Side-chain replacements in a minibinder against an Armatimonadota histidine kinase

The target is a sensor histidine kinase from an Armatimonadota bacterium, possibly just one domain of the protein. The site is a mostly helical surface where hydrophobic side chains lie between acidic and basic patches. The binder has 64 residues and meets this surface with two helices.

Target sequence: MKEDVERCLTSGMDDYLSKPVKLEVLQGMLEKWKVSDLSGEAAELPPIDHAFLNEMTGGDEEFTTELLQEFLRTIPPLLSQVEQALNAGDSEALARAAHTIKGSARSVGARAFAEIAFAVEQAGKEQRTGDASGAVRSLFAEWQRVKGYIEQQFLQQAA

Starting binder: QRLTREEREEKEELRRIARELFLAYYRAQASGDGDGGDYDDDDRESALFMRLHRPLISYLNSLQ

The predicted pose of the binder on its target:
């Protein structure tokens, strides 16, 4: 098991960066390691699932800070794109920007933010941009909650 | 104490690689559309990446 895991780390992750990874291959590796399922149900979540984020970063404060700084840097332009797409009635642009927000939010454990982004993405994919304004308003509100939480809980670099 | 110096250096290197892979994955995902217009496939690939990364980090931490 140890050698298998180390080999998968160096070869499989590098291959993922250079080309798309087949879902079947990744699922087979996870079953080989007998890891638990991904729990996706969220009823009452804080803005960031801190336990999830700590697991993904291995408790590495420098890595956590860098990841969250990238998140804080990358989301505002995407929100501007969501607003522009909504105002222009551009359903494809709306779905595209919301999809990117959703993936970024999931990567850092912002589950509620990701679910709202998913609702906006669905509105764009179904060409219901005129009905999306409520979801977009919720998206901006949740962003402020997530941003404030990150600044308070994670980005104080002084002791 | 059980790890040799060489084993510690290898462990630290693997941690750096895993960190860089995650950040590269995040940046690629956050900056653009990959090669697909199929959002469902992209979602499944992202979920599987996360499922792979978790046990990998846990395993690397257990090598202390």
């Amino acid at each position: 098991m140890k050698e298998d895991v180390e080999r998968c780390l160096t070869s499989g992750m590098d291959d993922y960066l250079s080309k798309p990874v087949k879902l079947e291959v990744l699922q087979g590796m996870l079953e080989k390691w007998k890891v638990s399922d991904l729990s996706g149900e969220a009823a009452e979540l804080p803005p960031i699932d801190h336990a999830f984020l700590n697991e993904m970063t291995g408790g590495d404060e420098e890595f956590t800070t860098e990841l969250l700084q990238e998140f804080l840097r990358t989301i505002p332009p995407l929100l501007s794109q969501v607003e522009q797409a909504l105002n222009a009635g551009d359903s494809e642009a709306l779905a595209r920007a919301a999809h990117t927000i959703k993936g970024s939010a999931r990567s850092v454990g912002a589950r509620a933010f990701a679910e709202i982004a998913f609702a906006v993405e669905q509105a764009g994919k179904e060409q219901r941009t005129g009905d999306a304004s409520g979801a977009v308003r919720s998206l901006f509100a949740e962003w402020q909650r997530v941003k404030g939480y990150i600044e308070q809980q994670f980005l104080q670099q002084a002791a | 104490q059980r790890l040799t110096r060489e084993e510690r250096e290898e462990k630290e290197e693997l941690r750096r690689i895993a960190r860089e892979l995650f950040l590269a994955y995040y940046r690629a995902q956050a900056s653009g559309d990959g090669d697909g217009g199929d959002y469902d496939d992209d979602d499944r690939e992202s979920a599987l990446f996360m499922r792979l990364h978790r046990p990998l980090i846990s395993y690397l931490n257990s090598l202390q």

All structures and outcomes here are computed, with binding judged by scoring predicted interfaces rather than by measurement. Each design is made from, and compared with, the baseline, meaning the best design so far. Replacements always refer to the binder.

1. F49->A makes a far poorer predicted binder. F49, in helix 2, has no steady target contact, yet with alanine the complex cannot be placed reliably. Interface contacts don't explain this, though the ring may support the binder's own fold.

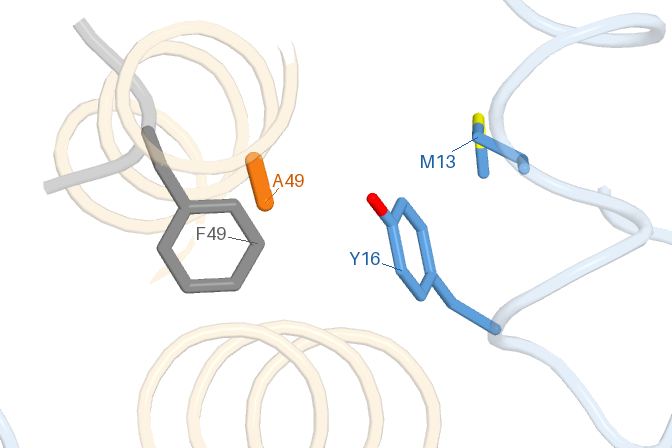
F49->A near target M13 and Y16, with the old side chain in gray, the new one in orange and target residues in blue. The close-ups each come from a single predicted structure, whose polar contacts are dashed; only those that persist from model to model count as bonds in the text.

2. Y26->L underperforms heavily in silico. From helix 1, the tyrosine lies against target L67, E70, F71, S104 and S107 and hydrogen bonds to T74. The leucine design has no dependable docking. Leucine has neither the ring's reach nor its hydroxyl, and either could matter in this partly polar pocket.

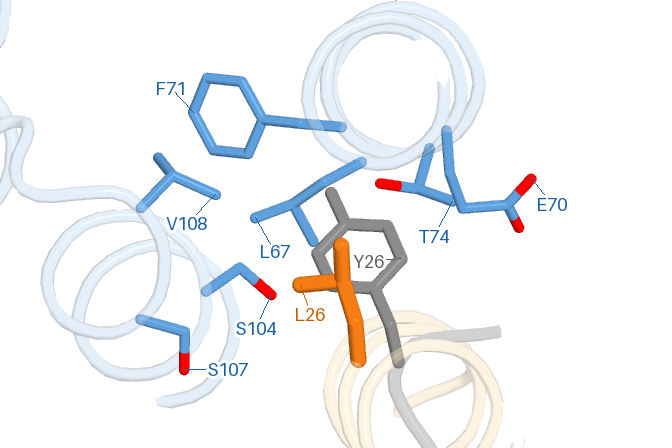
Y26->L among target L67, E70, F71, T74, S104 and S107.

3. L14->V/R44->H is inferior by the score. Position 14 in helix 1 has no steady target contact with either side chain, and in helix 2 the histidine loses arginine's faint touch on target L23. The binder shifts, its R15 gaining a salt bridge to target D60 while its Y39 leaves target H99. Neither replacement can be singled out.

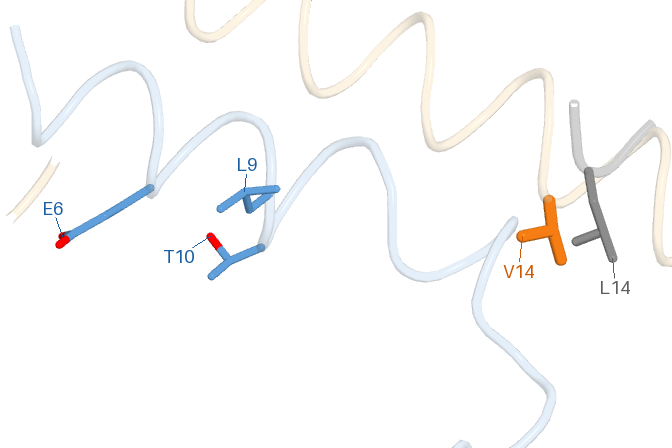
L14->V with target E6, L9 and T10.

4. A30->L/L48->I is predicted to be very harmful. A30 in helix 1 rests on target T74, whereas L48 in helix 2 has no steady partner on the target. The pair leaves no trustworthy binding mode. Crowding near T74 is plausible, but this design alone cannot separate the two changes.

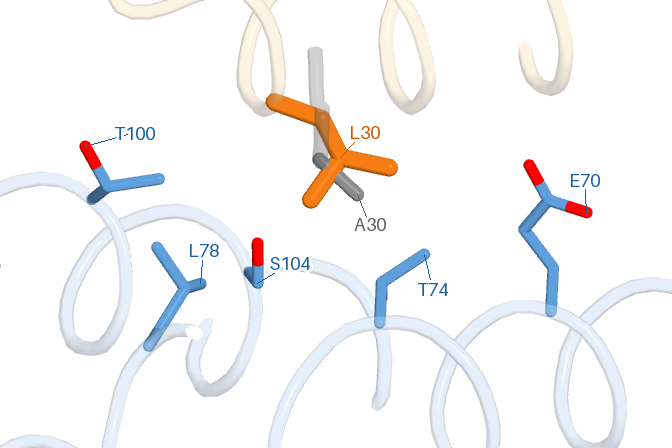
A30->L with target E70, T74, L78, T100 and S104.

5. D40->Y/L48->F gives a poorer predicted binder. D40 only grazes target K125, and neither new ring on helix 2 finds a steady contact. The binder moves, and its Q29 loses a hydrogen bond to the backbone of target S104. The added aromatic surface goes unused, but the contacts offer no clear cause for the decline.

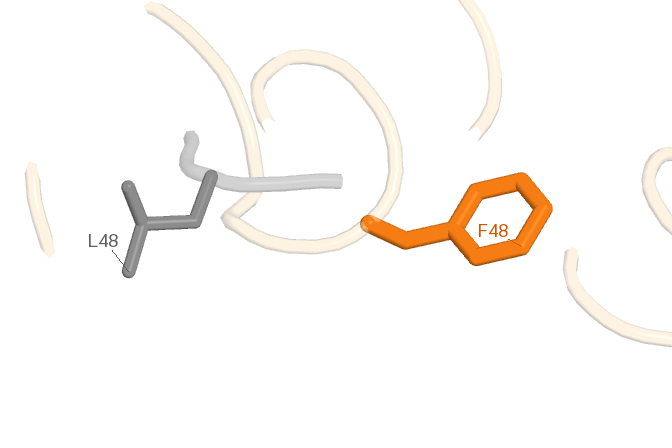
L48->F with the old binder laid onto the new pose and no target residue close enough to draw.

6. R19->W is far inferior by the score. This helix 1 arginine packs against target E62 and F63 and forms salt bridges with E62 and E66. With tryptophan, the binder's position becomes uncertain. A bulky neutral ring cannot pair with those carboxylates, which suggests that this acidic patch wants a long, positive side chain.

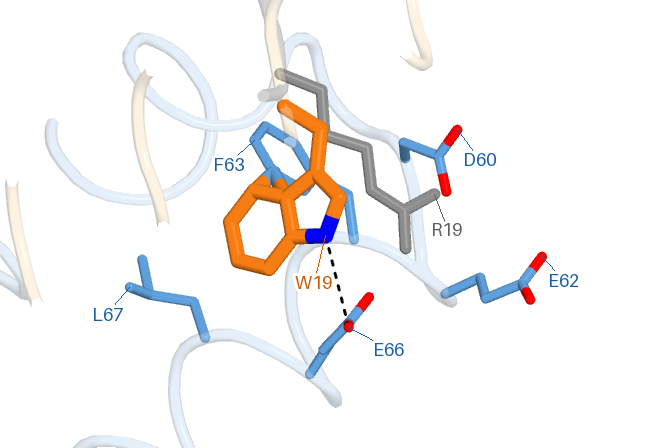
R19->W beside target D60, E62, F63 and E66.

7. A30->L alone also underperforms badly in silico. Where alanine fits against target T74, leucine yields no credible complex. This replacement is therefore enough to account for design 4, with no need to blame L48->I. The likely reason is that helix 1 runs too close to the target here for a larger side chain.

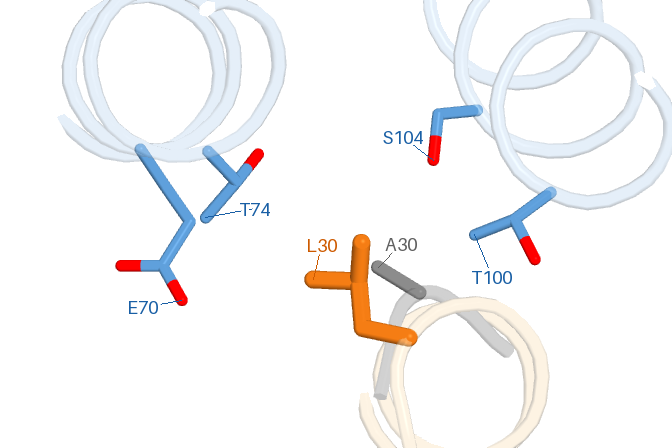
A30->L with target E70, T74, T100 and S104.

8. D43->H is predicted to be harmful. The aspartate in helix 2 forms a salt bridge with target K102, and the histidine design has no reliable pose. Histidine is mostly neutral, so losing the charge partner for that lysine is a reasonable explanation.

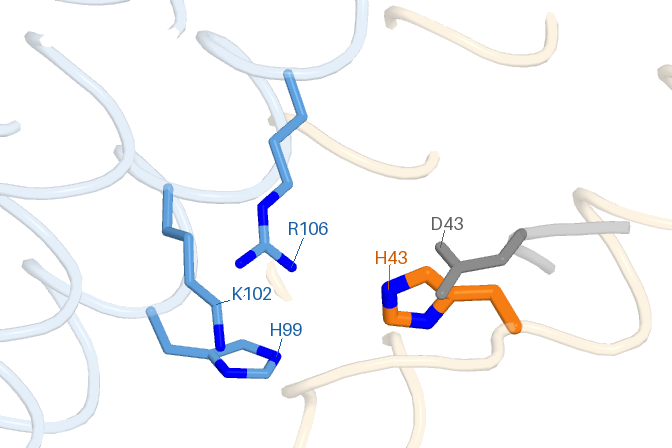
D43->H near target H99, K102 and R106.

9. Y39->W is about level with the baseline by the score. The tyrosine in helix 2 lies on target A95, H99 and K125, and tryptophan keeps these and adds R96. As the binder shifts, its R19 gains a salt bridge to target D60 and its M50 reaches target F52, but its Q29 loses the bond to the S104 backbone. The larger ring fits without a net gain, so Y39 stays.

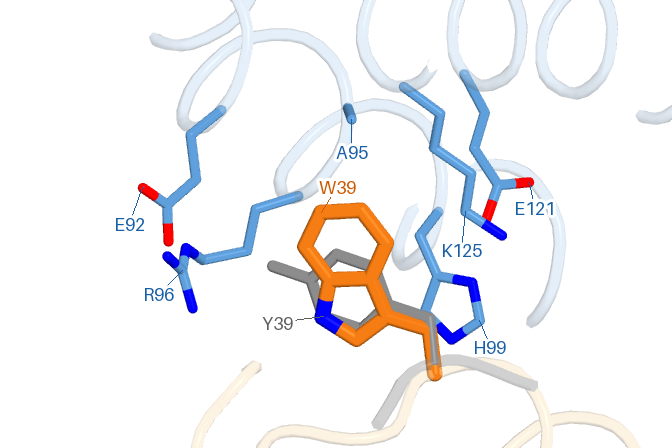
Y39->W with target A95, R96, H99 and K125, the old binder laid onto the new pose.

10. With Q29->P, the design is a much poorer predicted binder. The helix 1 glutamine sits against target G103 and hydrogen bonds to both the side chain and backbone of S104. No convincing pose remains with proline, which cannot make those bonds and may also distort the helix.

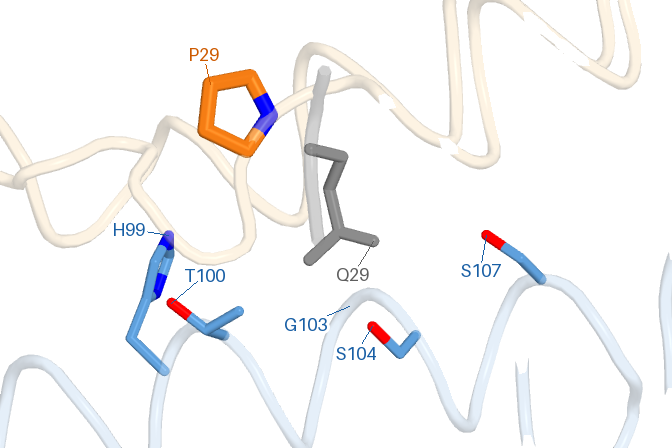
Q29->P near target T100, G103, S104 and S107, the variant laid onto the earlier design's pose.

11. F22->M is predicted to be strongly harmful. From helix 1, F22 nestles against the hydrophobic target residues M56, F63 and L67. Methionine is also nonpolar, yet the model can no longer dock the binder with confidence. The patch seems to need the broad, rigid face of a ring.

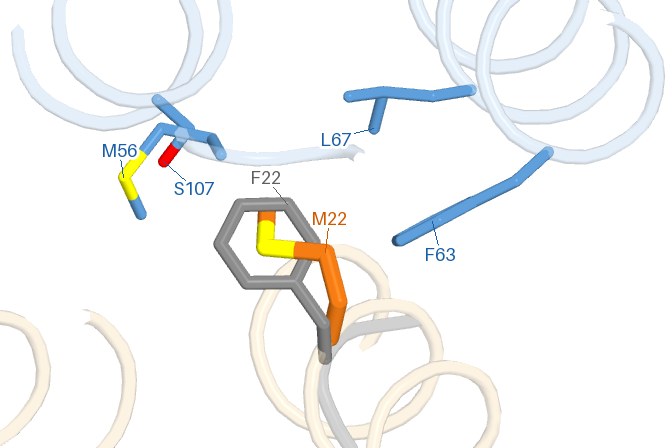
F22->M with target M56, F63, L67 and S107, the variant laid onto the earlier design's pose.

12. D43->E is predicted to be harmless, but is no improvement and is not kept. Glutamate preserves the salt bridge to target K102 and adds packing on H99, while approaching the like-charged E121. The pose shifts, and binder Q29 loses its bond to the S104 backbone. Together with design 8, this suggests that charge matters more than length at position 43.

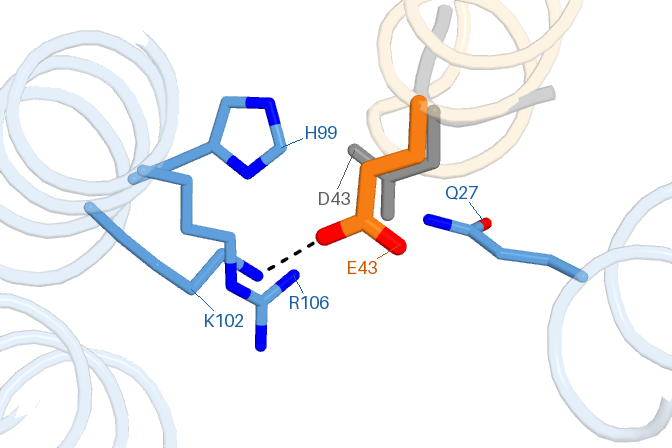
D43->E near target H99, K102 and R106, the old binder laid onto the new pose.

13. Y39->R/N61->Q performs much like the baseline in silico. Arginine keeps target H99 and forms a salt bridge with E121, but gives up A95 and sits near the positive K125. Late in helix 2, Q61 merely touches target G58, whose backbone N61 had hydrogen bonded. In the shifted pose, binder Q29 trades the S104 backbone for bonds to S107 and the G103 backbone. Gains and losses may cancel, and neither replacement is kept.

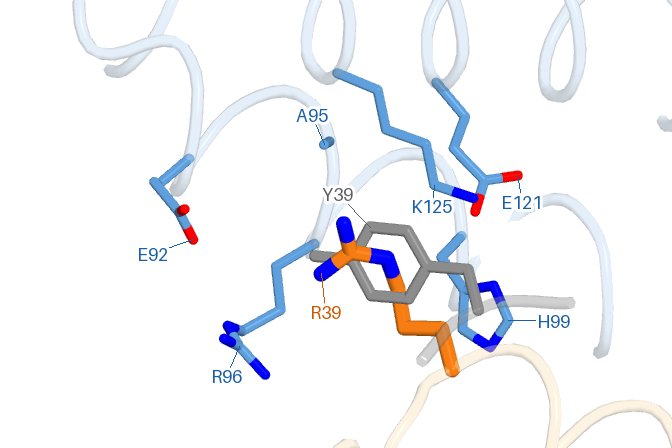
Y39->R with target A95, R96, H99, E121 and K125.

14. Y39->F is a better predicted binder and becomes the baseline. Phenylalanine retains target A95, H99 and K125 and adds packing against R96 and E121. Without the hydroxyl, the ring may settle more closely among the nonpolar parts of these side chains. Tryptophan also reaches R96 without benefit, so fit appears to count for more than size.

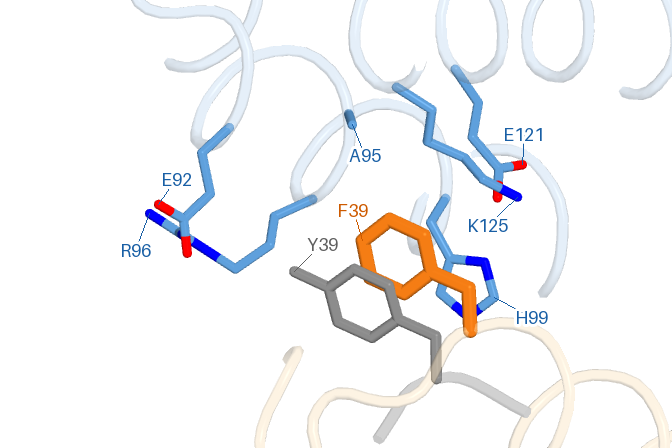
Y39->F among target A95, R96, H99, E121 and K125.

15. D42->E leaves the score essentially unchanged. The longer acid in helix 2 keeps the hydrogen bond to target H99, packs against it, and reaches R96 for a salt bridge. The binder shifts, and its G37 backbone also bonds to R96. These extra contacts bring no predicted advantage, perhaps because exposed polar pairs compete with water, so the baseline keeps D42.

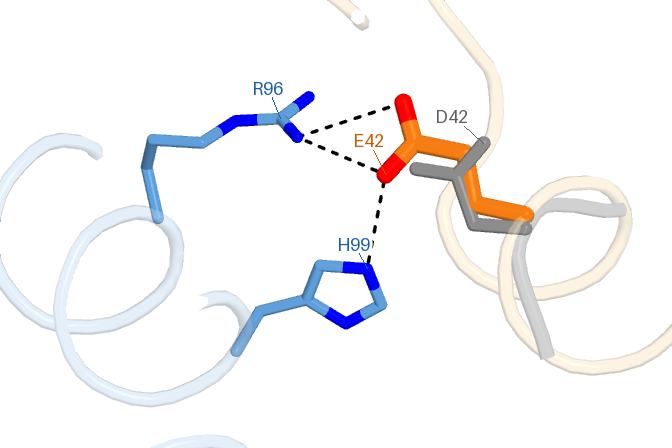
D42->E with target R96 and H99, the old binder laid onto the new pose.

16. F22->M/Q29->A falls far below the baseline in silico. It removes both the ring that lies on target M56, F63 and L67 and the amide that, in this baseline, bonds to S107 and the G103 backbone. The resulting pose is unreliable. Since F22->M alone is very harmful in design 11, this says little about alanine at position 29.

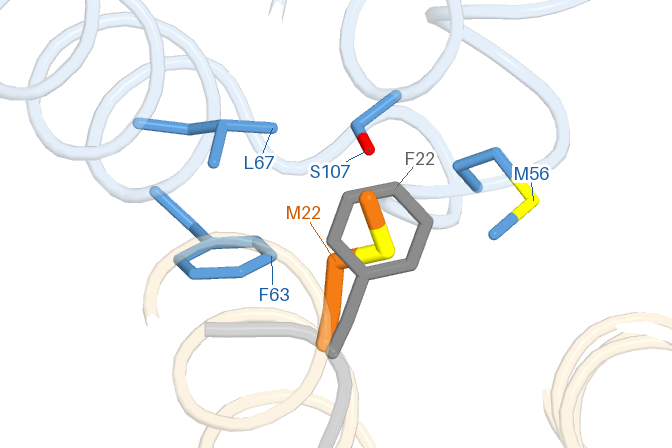
F22->M with target M56, F63, L67 and S107.

17. D42->E/S46->H is superior by the score, and both replacements are carried forward. The pose shifts, and E42 again engages target R96 and H99. S46 in helix 2 has no steady contact, but histidine reaches across to pack on target G103 and R106 and hydrogen bond to S107 and the G103 backbone. Because D42->E alone is neutral, the histidine probably drives the gain, though it may need E42 alongside it.

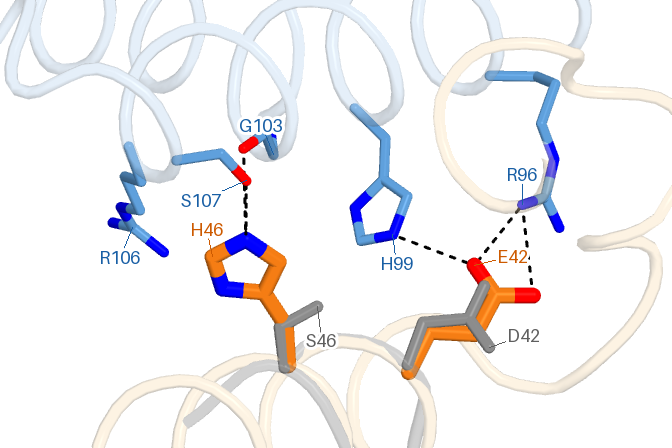
D42->E/S46->H with target R96, H99, G103, R106 and S107, the old binder laid onto the new pose.

18. R15->F outperforms the baseline in silico and takes its place. The arginine in helix 1 has no steady target contact, while phenylalanine lies against target T57, D60 and F63. Binder H53 now touches F63 as well. The ring plausibly extends the hydrophobic cluster around F63, which binder F22 and L23 already contact.

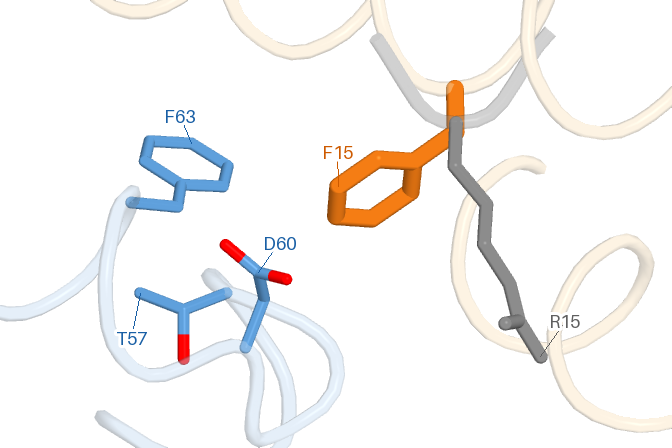
R15->F against target T57, D60 and F63.

19. F15->K is inferior by the score, so F15 stays. Lysine loses the packing on target T57, D60 and F63 and, like the earlier arginine, makes no steady contact. Despite the nearby acid, this spot appears to reward a nonpolar ring over a positive charge.

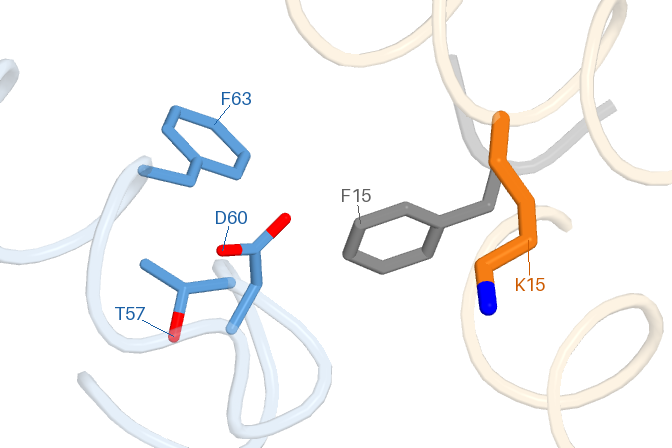
F15->K with target T57, D60 and F63.

The best design overall is design 18, which carries R15->F/Y39->F/D42->E/S46->H. It is a far better predicted binder than the start, and its interface is modelled with confidence.

Final binder: QRLTREEREEKEELFRIARELFLAYYRAQASGDGDGGDFDDEDREHALFMRLHRPLISYLNSLQ

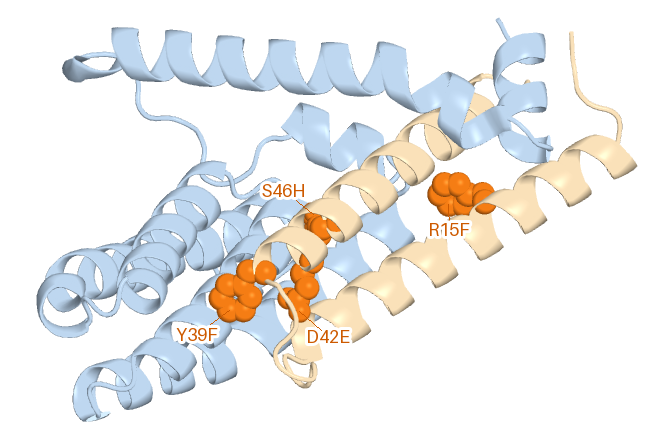
The whole final complex, with the target in pale blue, the binder in pale orange and side chains that differ from the start as orange spheres.

On binder helix 1, the predictions favor aromatic rings over the target's hydrophobic patch: F15 and F22 around target F63, and Y26 reaching L67, F71 and T74. Position 19 suits an arginine facing target E62 and E66, and position 30 a small residue against T74. Binder Q29 supplies hydrogen bonds near target G103 and S104, although its partners vary between poses. Binder L23 and R27 also contribute contacts but are untested.

On helix 2, the predictions favor phenylalanine at 39 against target A95 and H99, an acid of either length at 43 for target K102, and histidine at 46 reaching target G103, R106 and S107. That histidine is tested only with E42, which holds target H99 in the final model but no longer forms the R96 salt bridge. Binder M50, H53 and R54 gather around target M56 and are also untested.

The changes to avoid, on these predictions, are swapping the rings at 22 or 26 for aliphatic side chains, adding bulk at 30, putting proline at 29, removing the charge at 19 or 43, and placing a basic residue at 15. F49 is worth keeping too, even though it has no steady contact with the target.